A tryptophan, its broad indole ring sitting just ahead of a Cys-Pro-Pro-Cys motif, is the landmark of this site on phloem sap 13 kDa protein 1 from Cyperoideae. The starting design is a helical minibinder of 85 residues. All structures and binding effects here are computed estimates, untested by experiment.

Target sequence: MAPFPNSVKAPKKLQNPFFSQQKKKKKKKKEPKPDLNRAKMADHGNVVVVSSTQHFKEKVEEAKGANKLVVIDFTATWCPPCRFIAPVFEALSKQFPDVVFLKVDVDEQKEVAQEYEVSAMPTFAFLKDGVKIDEIVGADKTSLETKVVQYATSV

Starting binder: MFDEYLEELEEYEEALEKKIKKLKKNGDLDKYDRKLIENHLSGYKDDVETWKEEMEEEGLSPEEVEEFIKLFKKVIKKLIKLFKN

Backbone model:
């Protein structure tokens, strides 16, 4: 009867004892339907989401032929630090349109993740001429920004 | 906000629990997938620091950060137990 601490803070899924409110919270973030075009324009920046091993190979070969740096974000849906750093990766993709930014989900693209020996997420790999020249393991925003600037400006 | 972090934690727990259960159900455990999960769970202390830094940058109180980290560690211990069983 008296307000529980978790129910006092916000009228979302937290009205029940703390544990059950966590499950209902997602639905309160849903906005009343924006038009369909707004949903389609959810911003990934210029990041290419890899849909297959073949798609990945085509993008790397295309970048190689164009002498473009490739930056790969190896990620997973069960990786919260990956979500925290994703906006930084997306912003860099807009800032450096001549760099190819790829997003690879390690569960969806296991062959690619294994080829690059990804053992933790996030991992950012830097490719030049189709060859990995550097990597960052972990959600290090400063290193990501610094290395993209470094490799994009030293072509 | 703290509520958004609780939502993130819930999503994390559900996603990783589902993945662990799927790997155990298949009976043909992929060594690579097992290694990824093992590395993630054994390295959770780095994730603690990442969560703290993010929450502090967004201005959450020390009390909110401490509460969240306690919940995160509880979730991690549950998932480690599930993974090893």

Binder residues Tyr12, Leu16, Lys19 and His40 surround that tryptophan, the target's Trp78. To one side, the target offers nonpolar Pro80, Pro81 and Phe84; to the other, Val106 and Met121 lie near charged Asp107 and Lys110. Each mutant is made from, and compared with, the current lead, initially the starting design.

The short version for Tyr32Phe is that binding likely does not change. This helix 2 residue loses its hydrogen bonds to the backbone of target Ala113 and Val118, but the ring stays against both and also meets Lys110, perhaps compensating. The edit is not kept.

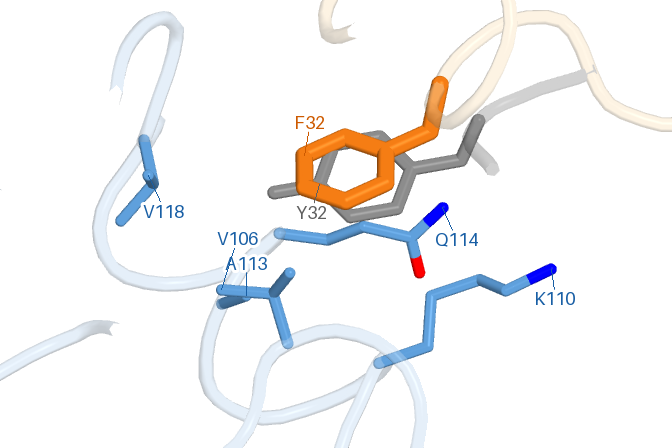
Tyr32Phe, with the old side chain in gray, the new in orange, and target residues including Lys110, Ala113 and Val118 in blue. Each close-up shows one of several predicted models, with close polar atoms joined by dashes; the text follows the consensus of the predictions, so the two can differ.

The His40Leu mutant's predicted affinity falls sharply. Leucine touches target Trp78 from helix 2, as histidine does, yet the binder adopts a different pose. The flat, polar imidazole may fit the indole in a way a branched side chain cannot.

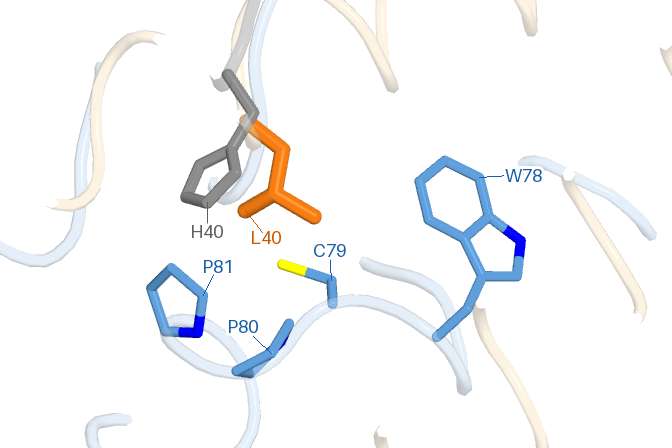
His40Leu beside target Trp78, Cys79, Pro80 and Pro81.

If you make Glu8Asn and Lys19His in helix 1, modeled binding goes far down. Salt bridges to target Arg83 and Asp107 disappear. In a different pose, Asn8 meets target Phe84 and His19 hydrogen-bonds to Trp78, apparently poor substitutes, though neither edit can be blamed alone.

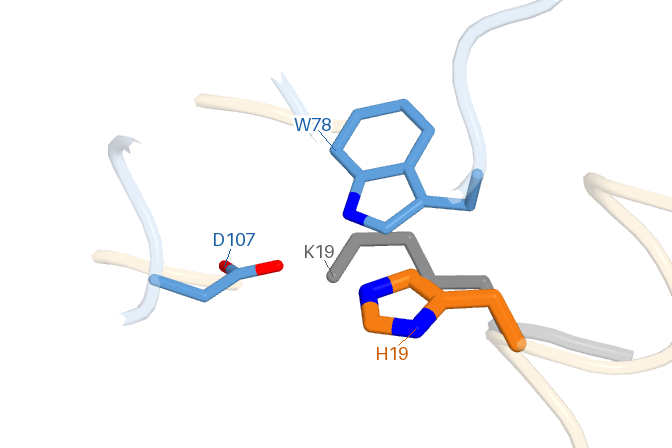
Lys19His near target Trp78 and Asp107, with the old binder laid onto the new pose.

Carrying Glu54Gln, the binder is predicted to bind like the current lead, which stays in place. This helix 2 position loses its salt bridge to target Lys141 but still rests on Phe84, suggesting that the charge pair contributes little.

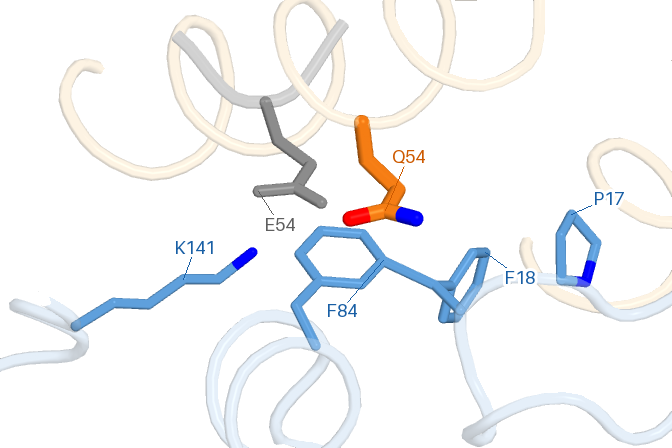
Glu54Gln with target Phe84 and Lys141.

With Asp30Asn and Ile37Tyr, computed affinity drops far below the current lead's. Originally, loop residue Asp30 only grazes target Lys110 and Gln114, and Ile37 in helix 2 brushes Trp78. The mutant cannot be placed reliably, so lost charge attraction and crowding by tyrosine remain conjectures.

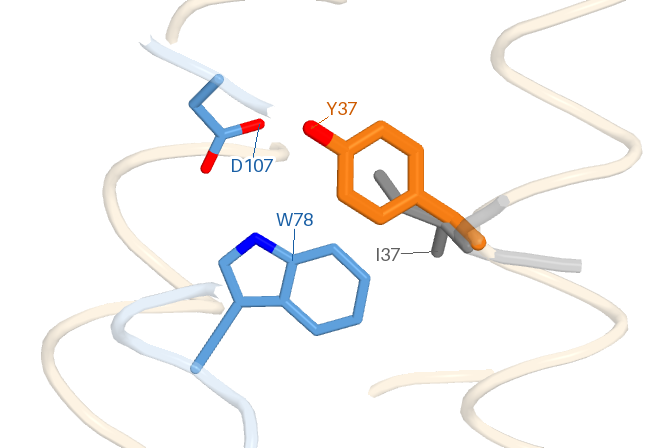
Ile37Tyr laid onto the earlier design's pose, near target Trp78 and Asp107.

For Asp3Gln with Leu36Glu, the short version is much worse predicted binding, with no dependable pose. Asp3 in helix 1 has no steady target contact, whereas Leu36 in helix 2 nestles against target Val106, Ser119 and Met121. Burying a carboxylate on that largely nonpolar patch is a plausible cost, but the edits are not separated.

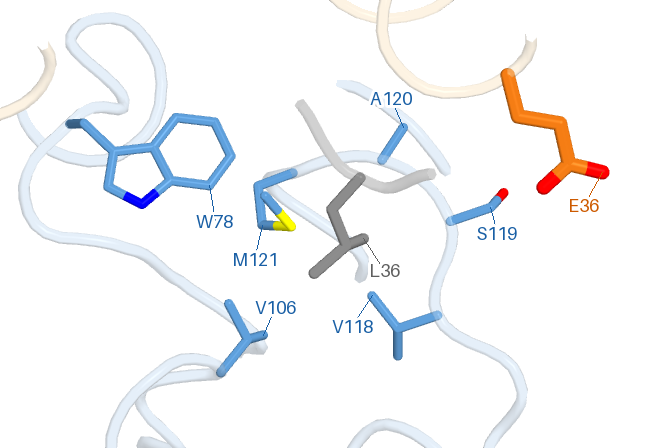
Leu36Glu laid onto the earlier design's pose, among target Val106, Ser119 and Met121.

The Lys35Met mutant's modeled affinity increases. Lysine at this helix 2 position makes no lasting contact, but methionine lies against target Ser119 as the pose adjusts. Its flexible, uncharged chain probably extends the packing around binder Leu36. This mutant becomes the current lead.

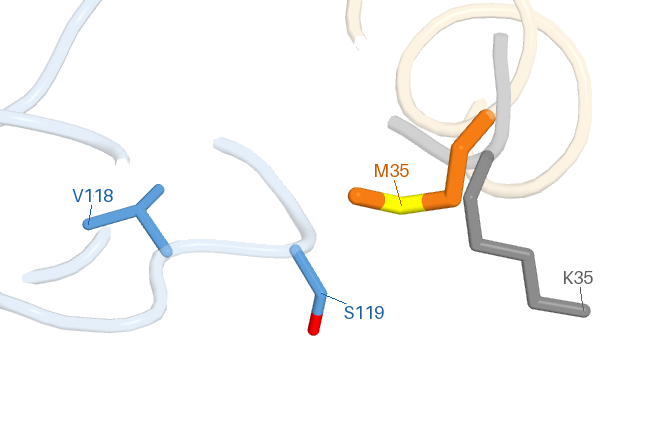
Lys35Met beside target Val118 and Ser119.

If you add Tyr32Phe and His40Lys, expected binding goes down. Phe32 cannot hydrogen-bond to the backbone of target Val118. Lys40 still touches target Trp78, but binder Ile37 loses its contact with that ring. Either edit could contribute.

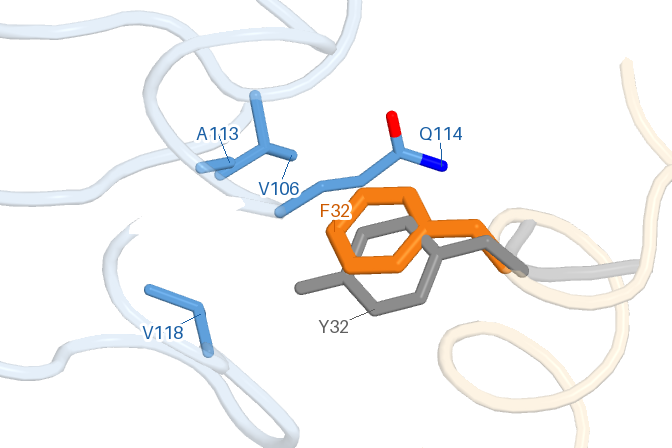
Tyr32Phe near target Ala113, Gln114 and Val118, with the old binder laid onto the new pose.

Carrying Asp47Glu, the binder is predicted to bind worse than the current lead. Aspartate in helix 2 sits against target Pro81, while glutamate finds no steady partner. Because the charge is unchanged, side-chain length is the likely issue.

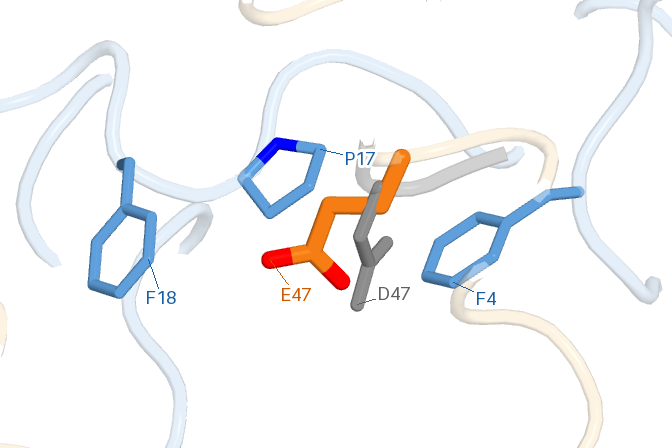
Asp47Glu with target Phe4, Pro17 and Phe18, the old binder superimposed on the new pose.

With Lys19Glu and Asp33Glu, computed affinity decreases greatly, and no trustworthy pose emerges. In the current lead, Lys19 pairs with target Asp107, and Asp33 in helix 2 pairs with target Lys110 while lying close to Asp107. Reversing one charge and lengthening the other side chain may crowd negative charges together.

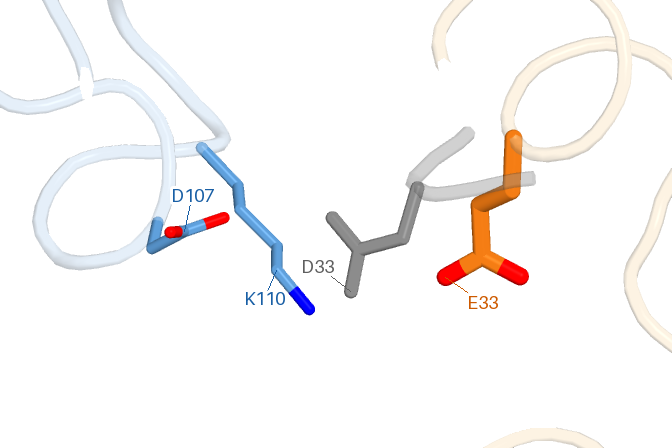
Asp33Glu laid onto the earlier design's pose, beside target Asp107 and Lys110.

The short version for Tyr32Phe alone, now in the Met35 background, is likely worse binding. The ring stays on target Ala113 and Gln114 but loses its hydrogen bond to Val118, this time without gaining Lys110. That may explain why a previously neutral edit now has a cost.

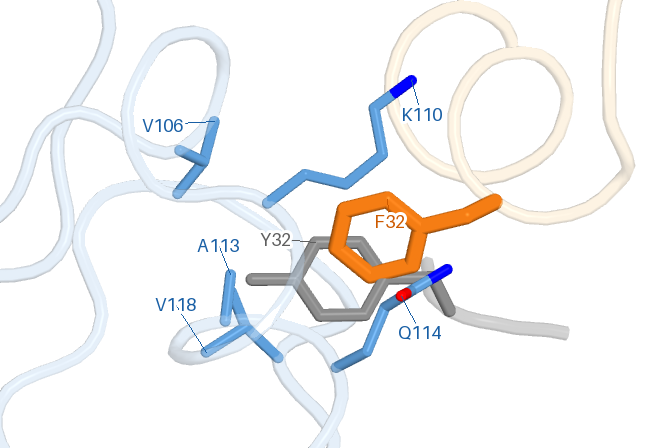
Tyr32Phe among target Lys110, Ala113, Gln114 and Val118.

The Glu7Tyr mutant's predicted affinity is roughly maintained. Neither side chain at this helix 1 position engages the target steadily, and the edit is left behind.

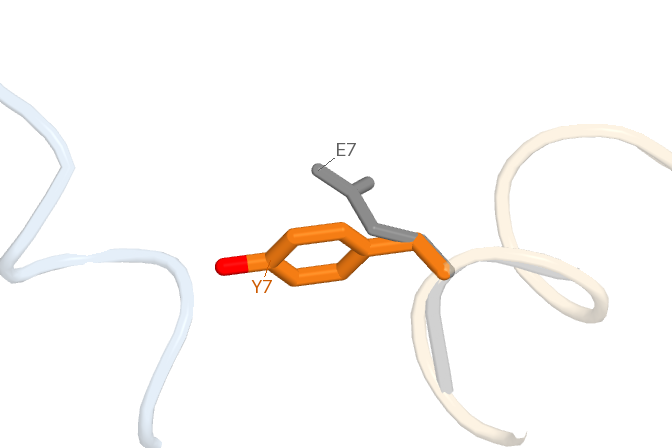
Glu7Tyr, with the old binder laid onto the new pose and no target residue close enough to draw.

If you make Asp33Ala and Asp47Glu, modeled binding goes down steeply. Position 33 loses its salt bridge to target Lys110, and position 47 leaves Pro81 to skim Leu14. Binder Tyr12 and Trp51 also slip off target Trp78 and Pro80, respectively. The loss exceeds that of Asp47Glu alone, suggesting that Asp33 helps despite the nearby like charge.

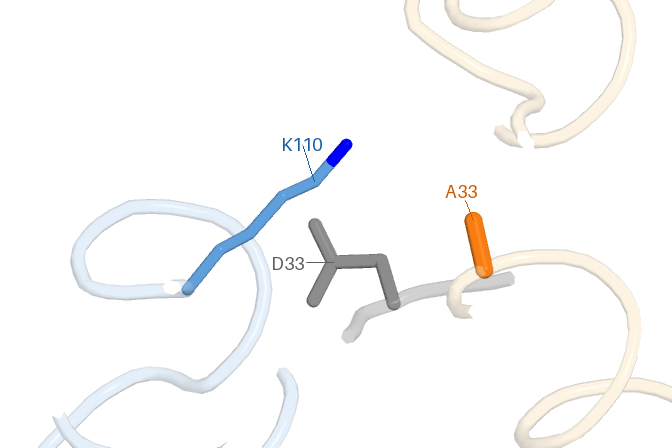
Asp33Ala near target Lys110, with the old binder laid onto the new pose.

Carrying Tyr5Pro, the binder is expected to bind about like the current lead, which is retained. Contact with target Phe84 vanishes, so it appears dispensable at this position. Proline may be tolerated because it falls near the start of helix 1, where its missing amide hydrogen matters less.

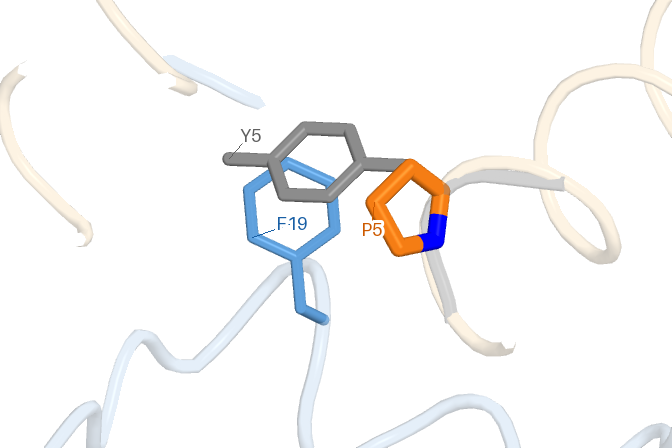
Tyr5Pro near target Phe19, with the old binder superimposed on the new pose.

With Tyr32Phe and Phe72Tyr, predicted affinity rises above the current lead's, and both edits are carried forward. Phe32 again stays on target Ala113 and Gln114 without the hydrogen bond. Since Tyr32Phe alone is unfavorable in this background, the gain points to Phe72Tyr in helix 3. The contacts do not explain it, as neither ring at position 72 steadily touches the target.

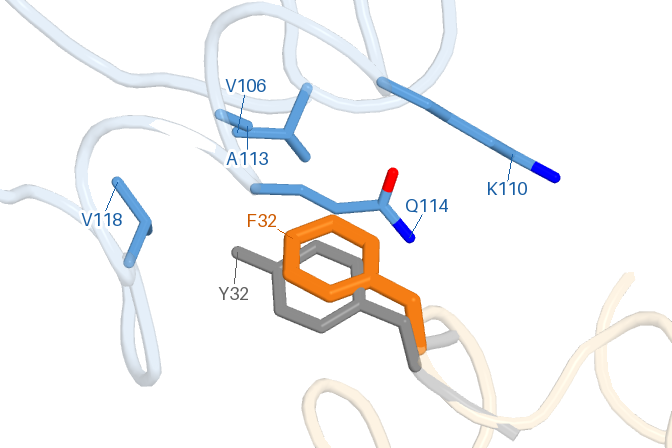
Tyr32Phe near target Lys110, Ala113 and Gln114, with the old binder laid onto the new pose.

For Trp51Ala with Glu54Phe, the short version is likely better binding, and both helix 2 edits are kept. Ala51 gives up target Pro80 but retains Phe84. Phe54 also stays on Phe84, exchanging the Lys141 salt bridge for contact with target Ile85. Binder Tyr72 now reaches target Pro80, while binder Thr50 leaves Pro81. Moving the aromatic bulk along the helix may suit this nonpolar surface, though the credit belongs to the pair.

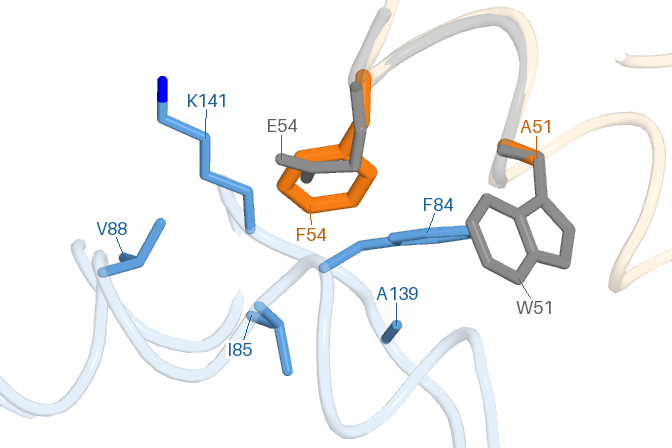
Trp51Ala and Glu54Phe near target Phe84, Ile85 and Lys141, with the old binder laid onto the new pose.

This mutant is the best overall and is predicted to bind far better than the starting design. It carries Tyr32Phe, Lys35Met, Trp51Ala, Glu54Phe and Phe72Tyr.

Final binder: MFDEYLEELEEYEEALEKKIKKLKKNGDLDKFDRMLIENHLSGYKDDVETAKEFMEEEGLSPEEVEEFIKLYKKVIKKLIKLFKN

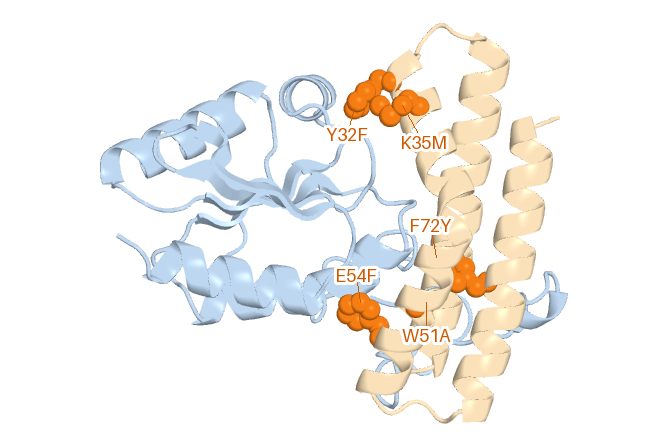
The final complex, with the target pale blue, the binder pale orange and side chains that differ from the start as orange spheres.

The predictions favor a binder that encloses target Trp78 with Tyr12, Leu16, Lys19 and His40, and covers the region around target Ser119 with nonpolar Met35 and Leu36. Against target Pro80, Phe84 and Ile85, they favor a small residue at binder position 51 combined with phenylalanine at 54 and tyrosine at 72. Target Pro81 suits the short Asp47. Binder position 32 presents an aromatic ring to target Ala113 and Gln114, with the value of its hydroxyl depending on context.

The favored designs also keep binder Lys19 opposite target Asp107, Asp33 opposite Lys110, and an acidic side chain near target Arg83, although this evidence comes from paired edits. The models argue against leucine at binder position 40, glutamate at 47 and, less directly, a negative charge at 19 or 36.